Binder variants against a bacterial DUF6922 domain-containing protein

Target: MAILVKKIGGRKYAYLAYRHGKKVVHKYLGTASNPEVMQKMQEMAKEKEIPDKFSTLFWDTAPSRIDLKKNSRYVIERVLEIGGLNAVQWIQRIYPTRLIIEVCESSRKVSERSKNFWRIWLGY

Starting minibinder: GEVKYLSDEAKEILFNIFMAEERELERRGVDYLSEKEKERIVEILYKKARRELRKRGVRLSDEKLYRVVYYFVFDQLDLFFIRLRIARQ

All structures and binding changes described here are computed predictions, unconfirmed by measurement.

1. D75S is predicted to bind far more tightly than the starting design, and replaces it as the reference, the best design so far. In the binder's third helix, D75 forms a salt bridge with target R113. Serine gives this up but stays against R113 and hydrogen-bonds to its backbone. Binder F74 loses its own bond to R113, while binder E2, Y5 and F72 gain contacts with target Y124, G123 and F117, respectively. The smaller side chain may let the whole binder settle more closely.

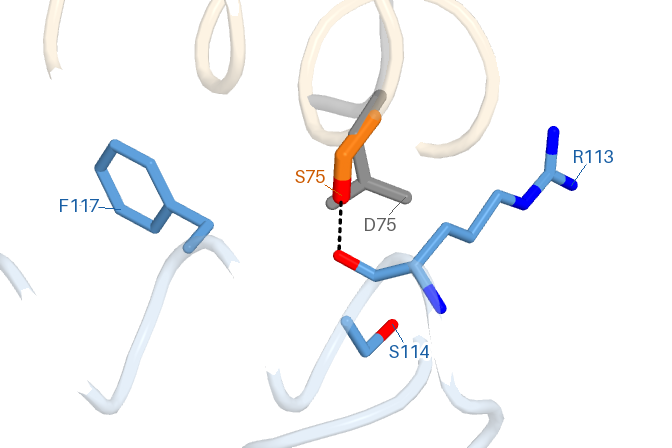
D75S beside target R113, S114 and F117, with the old side chain gray, the new one orange and target residues blue. Here and below, any dashes link polar atoms that lie close in one sampled model; only those that persist from model to model count as bonds in the text.

2. L6V+F15N brings a large predicted loss in complex formation. Binder L6, in the opening loop, rests on target I120 and W121, and F15, in the first helix, covers target L85, Q89 and W121. The variant cannot be placed reliably, so its contacts are unknown. Lost hydrophobic cover around W121 is a plausible cause, though neither swap is tested alone.

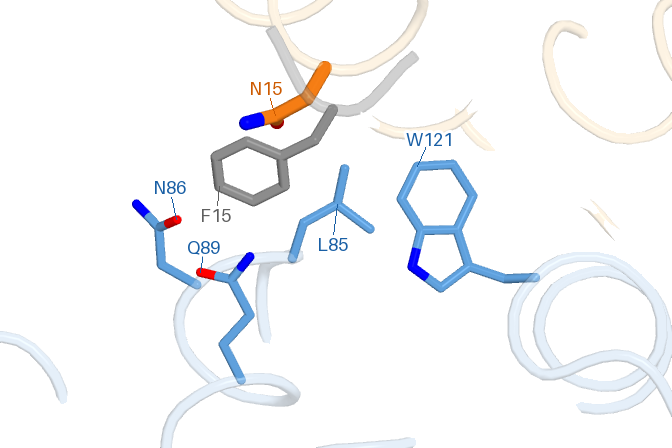
F15N with target L85, N86, Q89 and W121.

3. For K11I+K64I, the predicted binding verdict is favorable, and both swaps enter the reference. Binder I11 still lies against target W121, without the lysine's hydrogen bond to its backbone. Position 64, previously without a lasting contact, now grazes target I120, and binder Y5 and F18 gain packing. More nonpolar surface beside this hydrophobic patch may help, but the credit belongs to the pair.

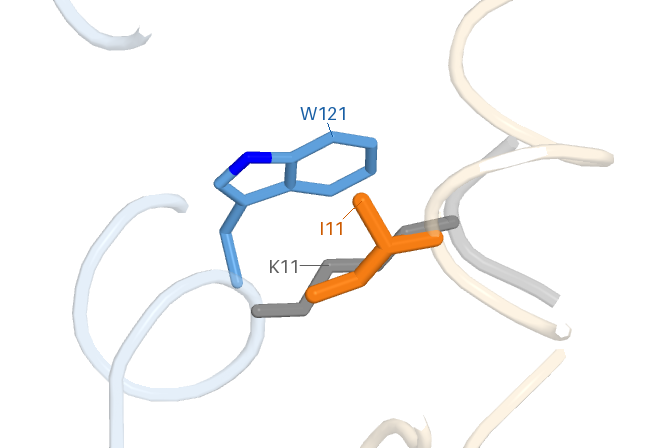
K11I beside target W121.

4. K4M+R83T sends predicted binding far below the reference. Binder R83, late in the third helix, lies against target I82 and G83 and hydrogen-bonds to the I82 backbone; the short threonine hardly reaches I82. In the binder's loop, M4 lets go of target Y124, and Y5 loses its packing on target R119 and I120 and its backbone bond to G123. Either site could account for the drop.

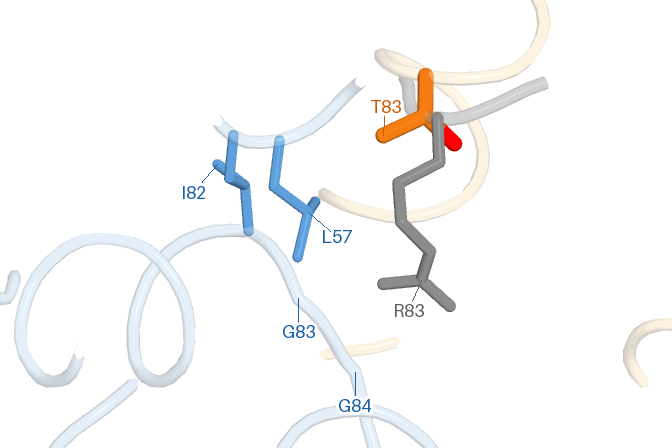
R83T with target L57, I82, G83 and G84.

5. On Y5Q+I11W, the computed call is far worse. Binder Y5 spreads across target R119, I120, G123 and Y124, whereas glutamine engages only G123. W11 keeps target W121 and adds Q89, but binder L6 comes off target I120 and S75 loses its hydrogen bond. New packing by binder L79 and R83 does not compensate. The missing ring, crowding by tryptophan, or both may be responsible.

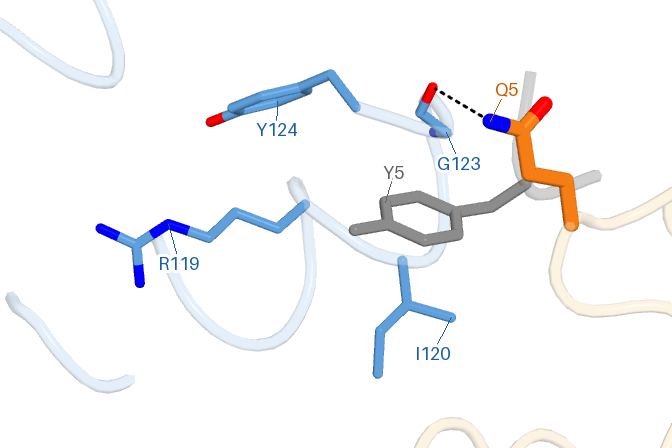
Y5Q with target R119, I120, G123 and Y124.

6. V3E+R83E is predicted to bind far more loosely than the reference. Binder position 3 only skims target Y124 before and after. E83, however, keeps none of arginine's contacts with target I82 and G83. Glutamate cannot donate a hydrogen bond to a backbone carbonyl, which makes this swap the likelier cause.

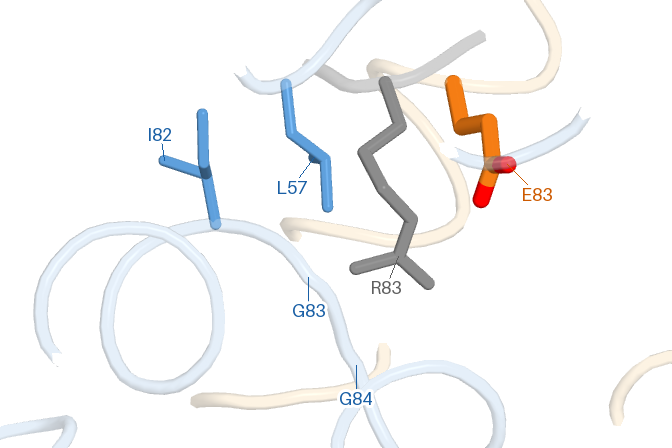
R83E with target L57, I82, G83 and G84.

7. R83M alone causes a large loss in modelled complex formation. Methionine is long enough to lie against target T56 and I82, but the backbone hydrogen bond and the G83 contact disappear. This trial isolates the position and suggests that nonpolar reach cannot replace arginine's charged, hydrogen-donating tip.

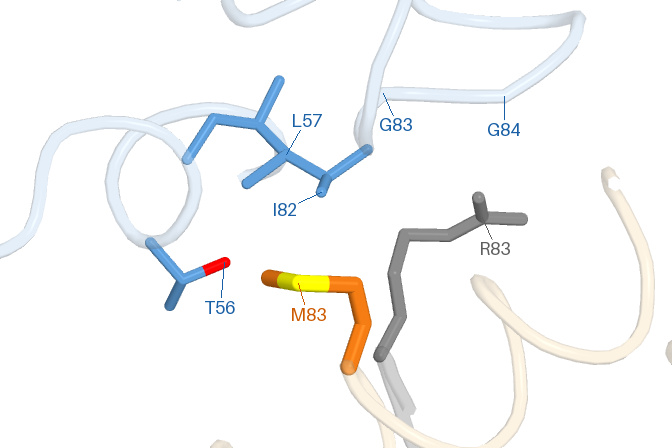
R83M with target T56, L57, I82, G83 and G84.

8. Looking at E35D+L79A, the predicted verdict is favorable, and both swaps are carried forward. Position 35, in the binder's second helix, has no stable target contact in either form. Binder L79 only brushes target E81 and S114, whereas alanine sits against target I82. Binder R83 adds packing on target L57 and a second backbone hydrogen bond, to G83, although binder M19, Y71 and S75 each lose a contact. Alanine may let the helix approach more closely, but its effect is not isolated.

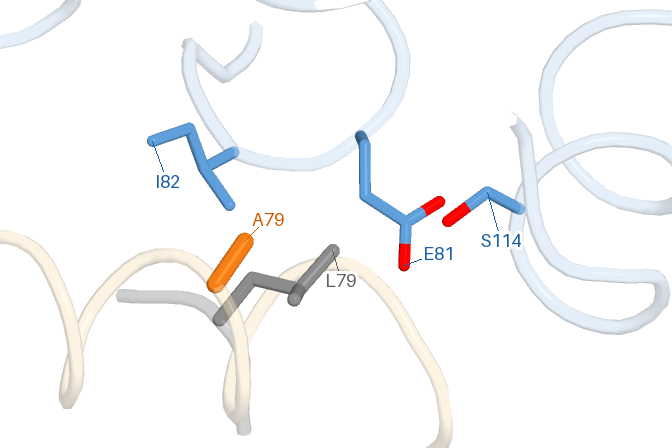
L79A with target E81, I82 and S114.

9. K4T+Y71F leaves predicted binding flat, and the reference stands. Binder F71 keeps the tyrosine's contacts with target N116 and F117 and adds R113, so the hydroxyl looks dispensable. T4 releases target Y124, and binder Y5 sheds the same contacts as in trial 4. Their loss is tolerated here, which points toward R83T as the cause of that earlier drop.

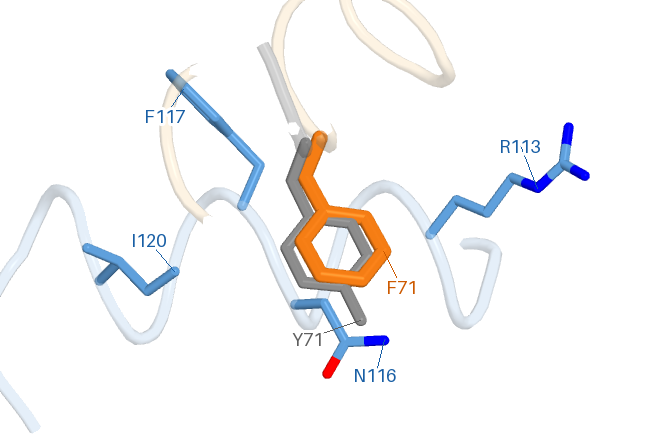
Y71F with target R113, N116, F117 and I120.

10. The computed call on D78G+R83A is far worse. Binder position 78 has no lasting target contact in either the reference or the variant. A83 gives up both backbone hydrogen bonds and retains only a faint touch on target I82, and the binder's loop also loses packing. Removing arginine could explain the result, though glycine may also destabilize the helix.

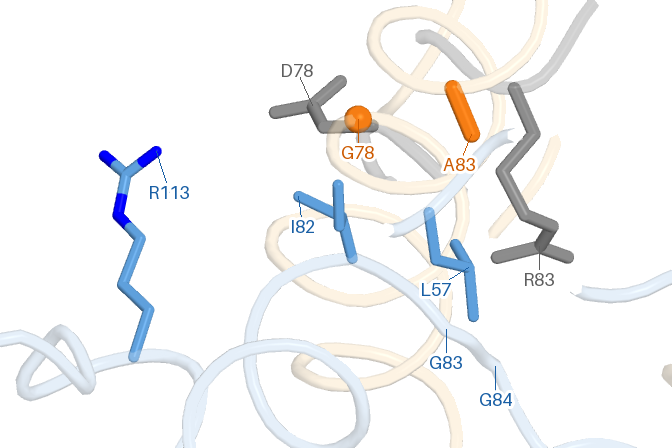
R83A and D78G with target L57, I82, G83, G84 and R113.

11. V3E+V68I is expected to bind on par with the reference and is not kept. Binder I68 adds target W121 to valine's contacts with F117 and I120, and binder Y71 and F74 each recover a contact, all without evident benefit. E3 still only skims target Y124. Its apparent harmlessness supports blaming R83E in trial 6.

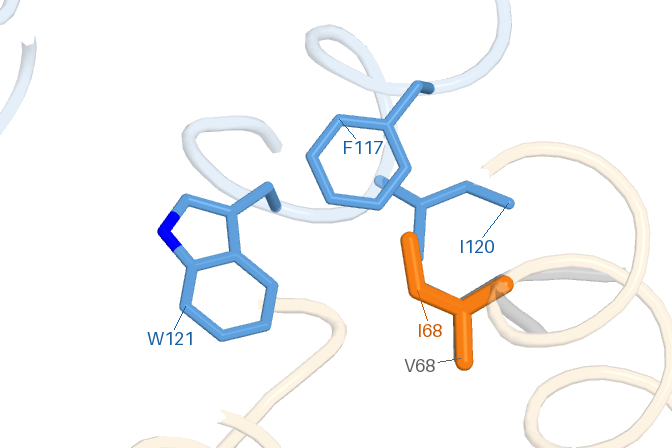
V68I with target F117, I120 and W121.

12. K4W makes no appreciable difference to predicted complex formation. Lysine rests on target Y124, while the larger tryptophan finds no stable partner. Binder Y5 again loses its packing on target R119 and I120 and its backbone bond to G123. As a single swap, this is good evidence that these loop contacts contribute little.

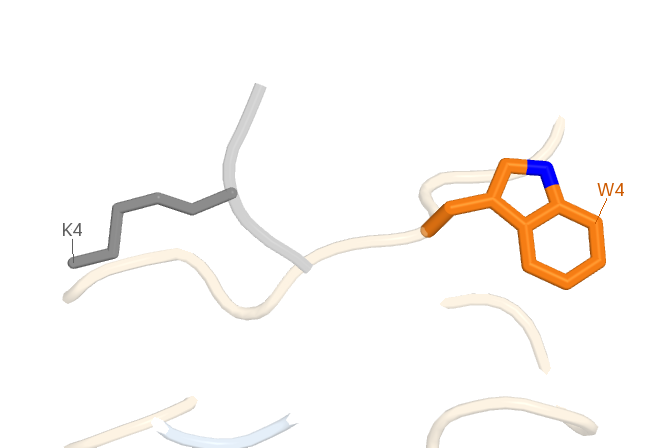
K4W, with the old binder laid onto the new pose and no target residue near enough to draw.

13. For K4E+R67E, the predicted binding verdict is neutral. E4 leaves target Y124, with the same Y5 losses in the binder's loop. Binder R67 leans on target I120, which glutamate scarcely reaches. Two charge reversals are tolerated together, perhaps because neither original residue forms a salt bridge with the target.

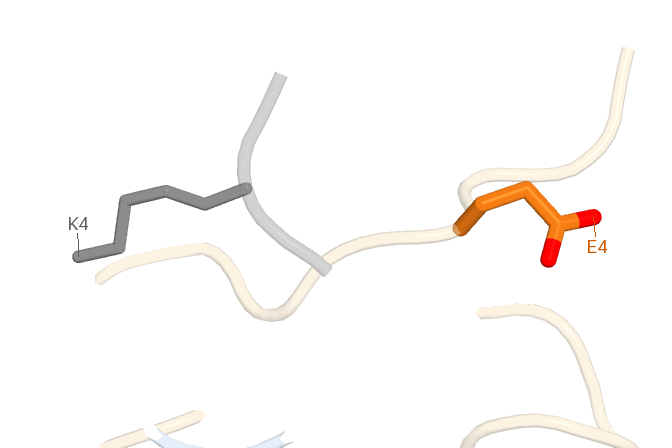
K4E, with the old binder overlaid on the new pose and no target residue close enough to show.

14. With E2L+K4R, modelled binding stays level with the reference. Binder L2 settles against target Y124, which glutamate only grazes, and R4 preserves lysine's contact with the same ring. Y124 ends the target chain and may be too mobile to reward extra packing.

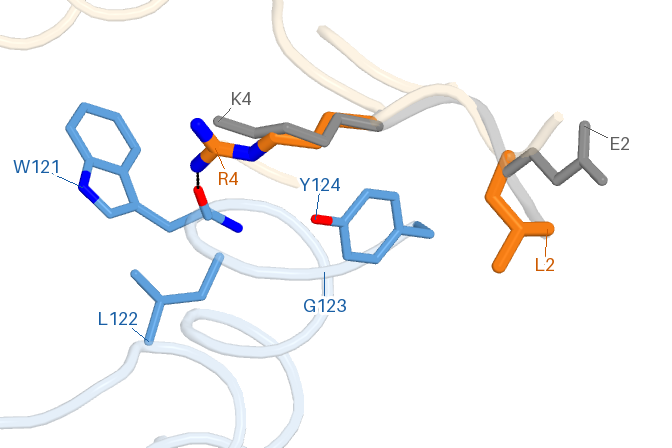
K4R and E2L with target W121, L122, G123 and Y124.

15. On Y5W+L6I, the computed call is no real difference. Binder W5 holds none of the tyrosine's contacts with target R119, I120, G123 and Y124. I6 keeps target I120 but leaves W121, and binder K4 comes off target Y124. That so much can go suggests the loop is secondary, and it casts suspicion on I11W in trial 5, although glutamine and tryptophan need not behave alike at position 5.

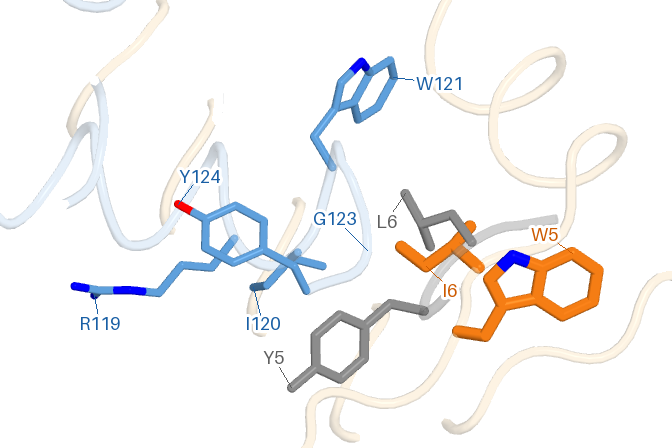
Y5W and L6I with target R119, I120, W121, G123 and Y124.

16. K4D+I11K is predicted to bind about as tightly as the reference, which keeps I11. The restored lysine lies against target W121 as isoleucine does and regains its bond to that backbone. D4 loses target Y124, and binder Y5 loosens as before. Position 11 appears to accept either residue, so the gain in trial 3 cannot be assigned to K11I.

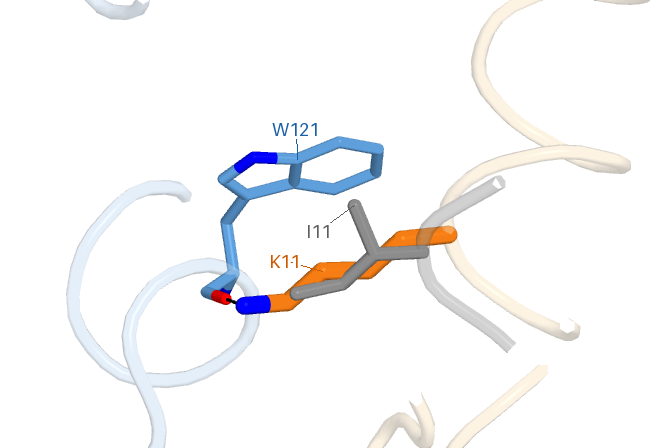
I11K beside target W121.

17. V68W+R83L produces a large predicted loss in complex formation, with no reliable placement of the binder. In the reference, V68 fits against target F117 and I120, where tryptophan may be too bulky. Leucine cannot make R83's hydrogen bonds to the backbone of target I82 and G83. Since losing arginine is already costly alone, the effect of W68 remains uncertain.

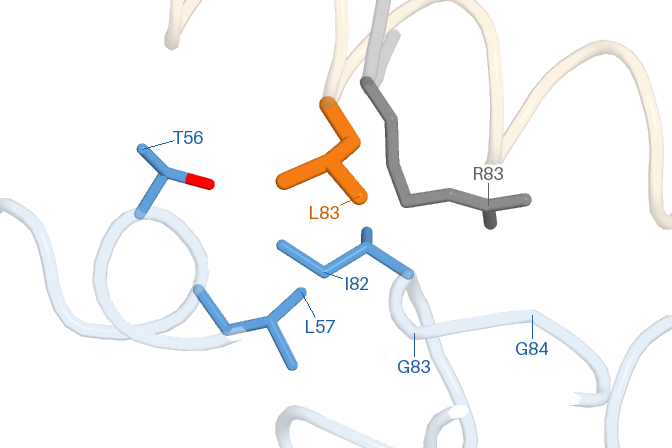
R83L with target T56, L57, I82, G83 and G84.

18. Looking at V3S+I86L, the predicted verdict is neutral. Binder S3 replaces a glancing contact with target Y124 by hydrogen bonds to the backbone of I120 and G123, while binder K4 and Y5 lose contacts. L86 rests on target W59, whereas isoleucine only brushes T56. The gains and losses may cancel, or these peripheral contacts may matter little.

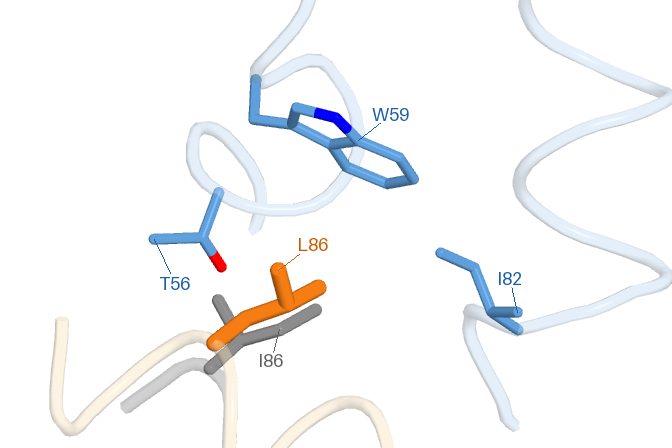
I86L with target T56, W59 and I82.

The best design overall comes from trial 8 and carries K11I+E35D+K64I+D75S+L79A. It is predicted to bind far better than the start, with a confidently modelled interface.

Final sequence: GEVKYLSDEAIEILFNIFMAEERELERRGVDYLSDKEKERIVEILYKKARRELRKRGVRLSDEILYRVVYYFVFSQLDAFFIRLRIARQ

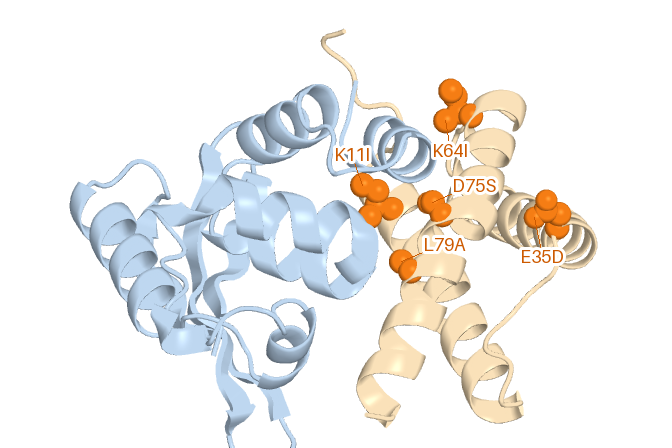
The whole final complex, with the target pale blue, the binder pale orange and side chains that differ from the start as orange spheres.

The predictions most clearly favor arginine at binder position 83, hydrogen-bonding to the backbone of target I82 and G83. Every variant with T, E, M, A or L there fares far worse, though only methionine is tested alone. Earlier in the same helix, they favor small side chains: serine at 75 over an aspartate paired with target R113, and, less certainly, alanine at 79 against target I82.

They also favor hydrophobic cover for target L85, F117, I120 and W121, supplied by binder L6, I11, L14, F15, F18, M19, V68, Y71 and F72. Conservative swaps at 6, 68 and 71 (to I, I and F) are tolerated, as is lysine at 11. L6V+F15N is best avoided, and tryptophan at 11 or 68 is suspect, although each appears only in a pair.

Binder positions 2 to 5, 67 and 86 look more permissive: contacts there can come and go with little change in predicted binding, so extra contacts around target G123 and Y124 are a weak reason to prefer a design.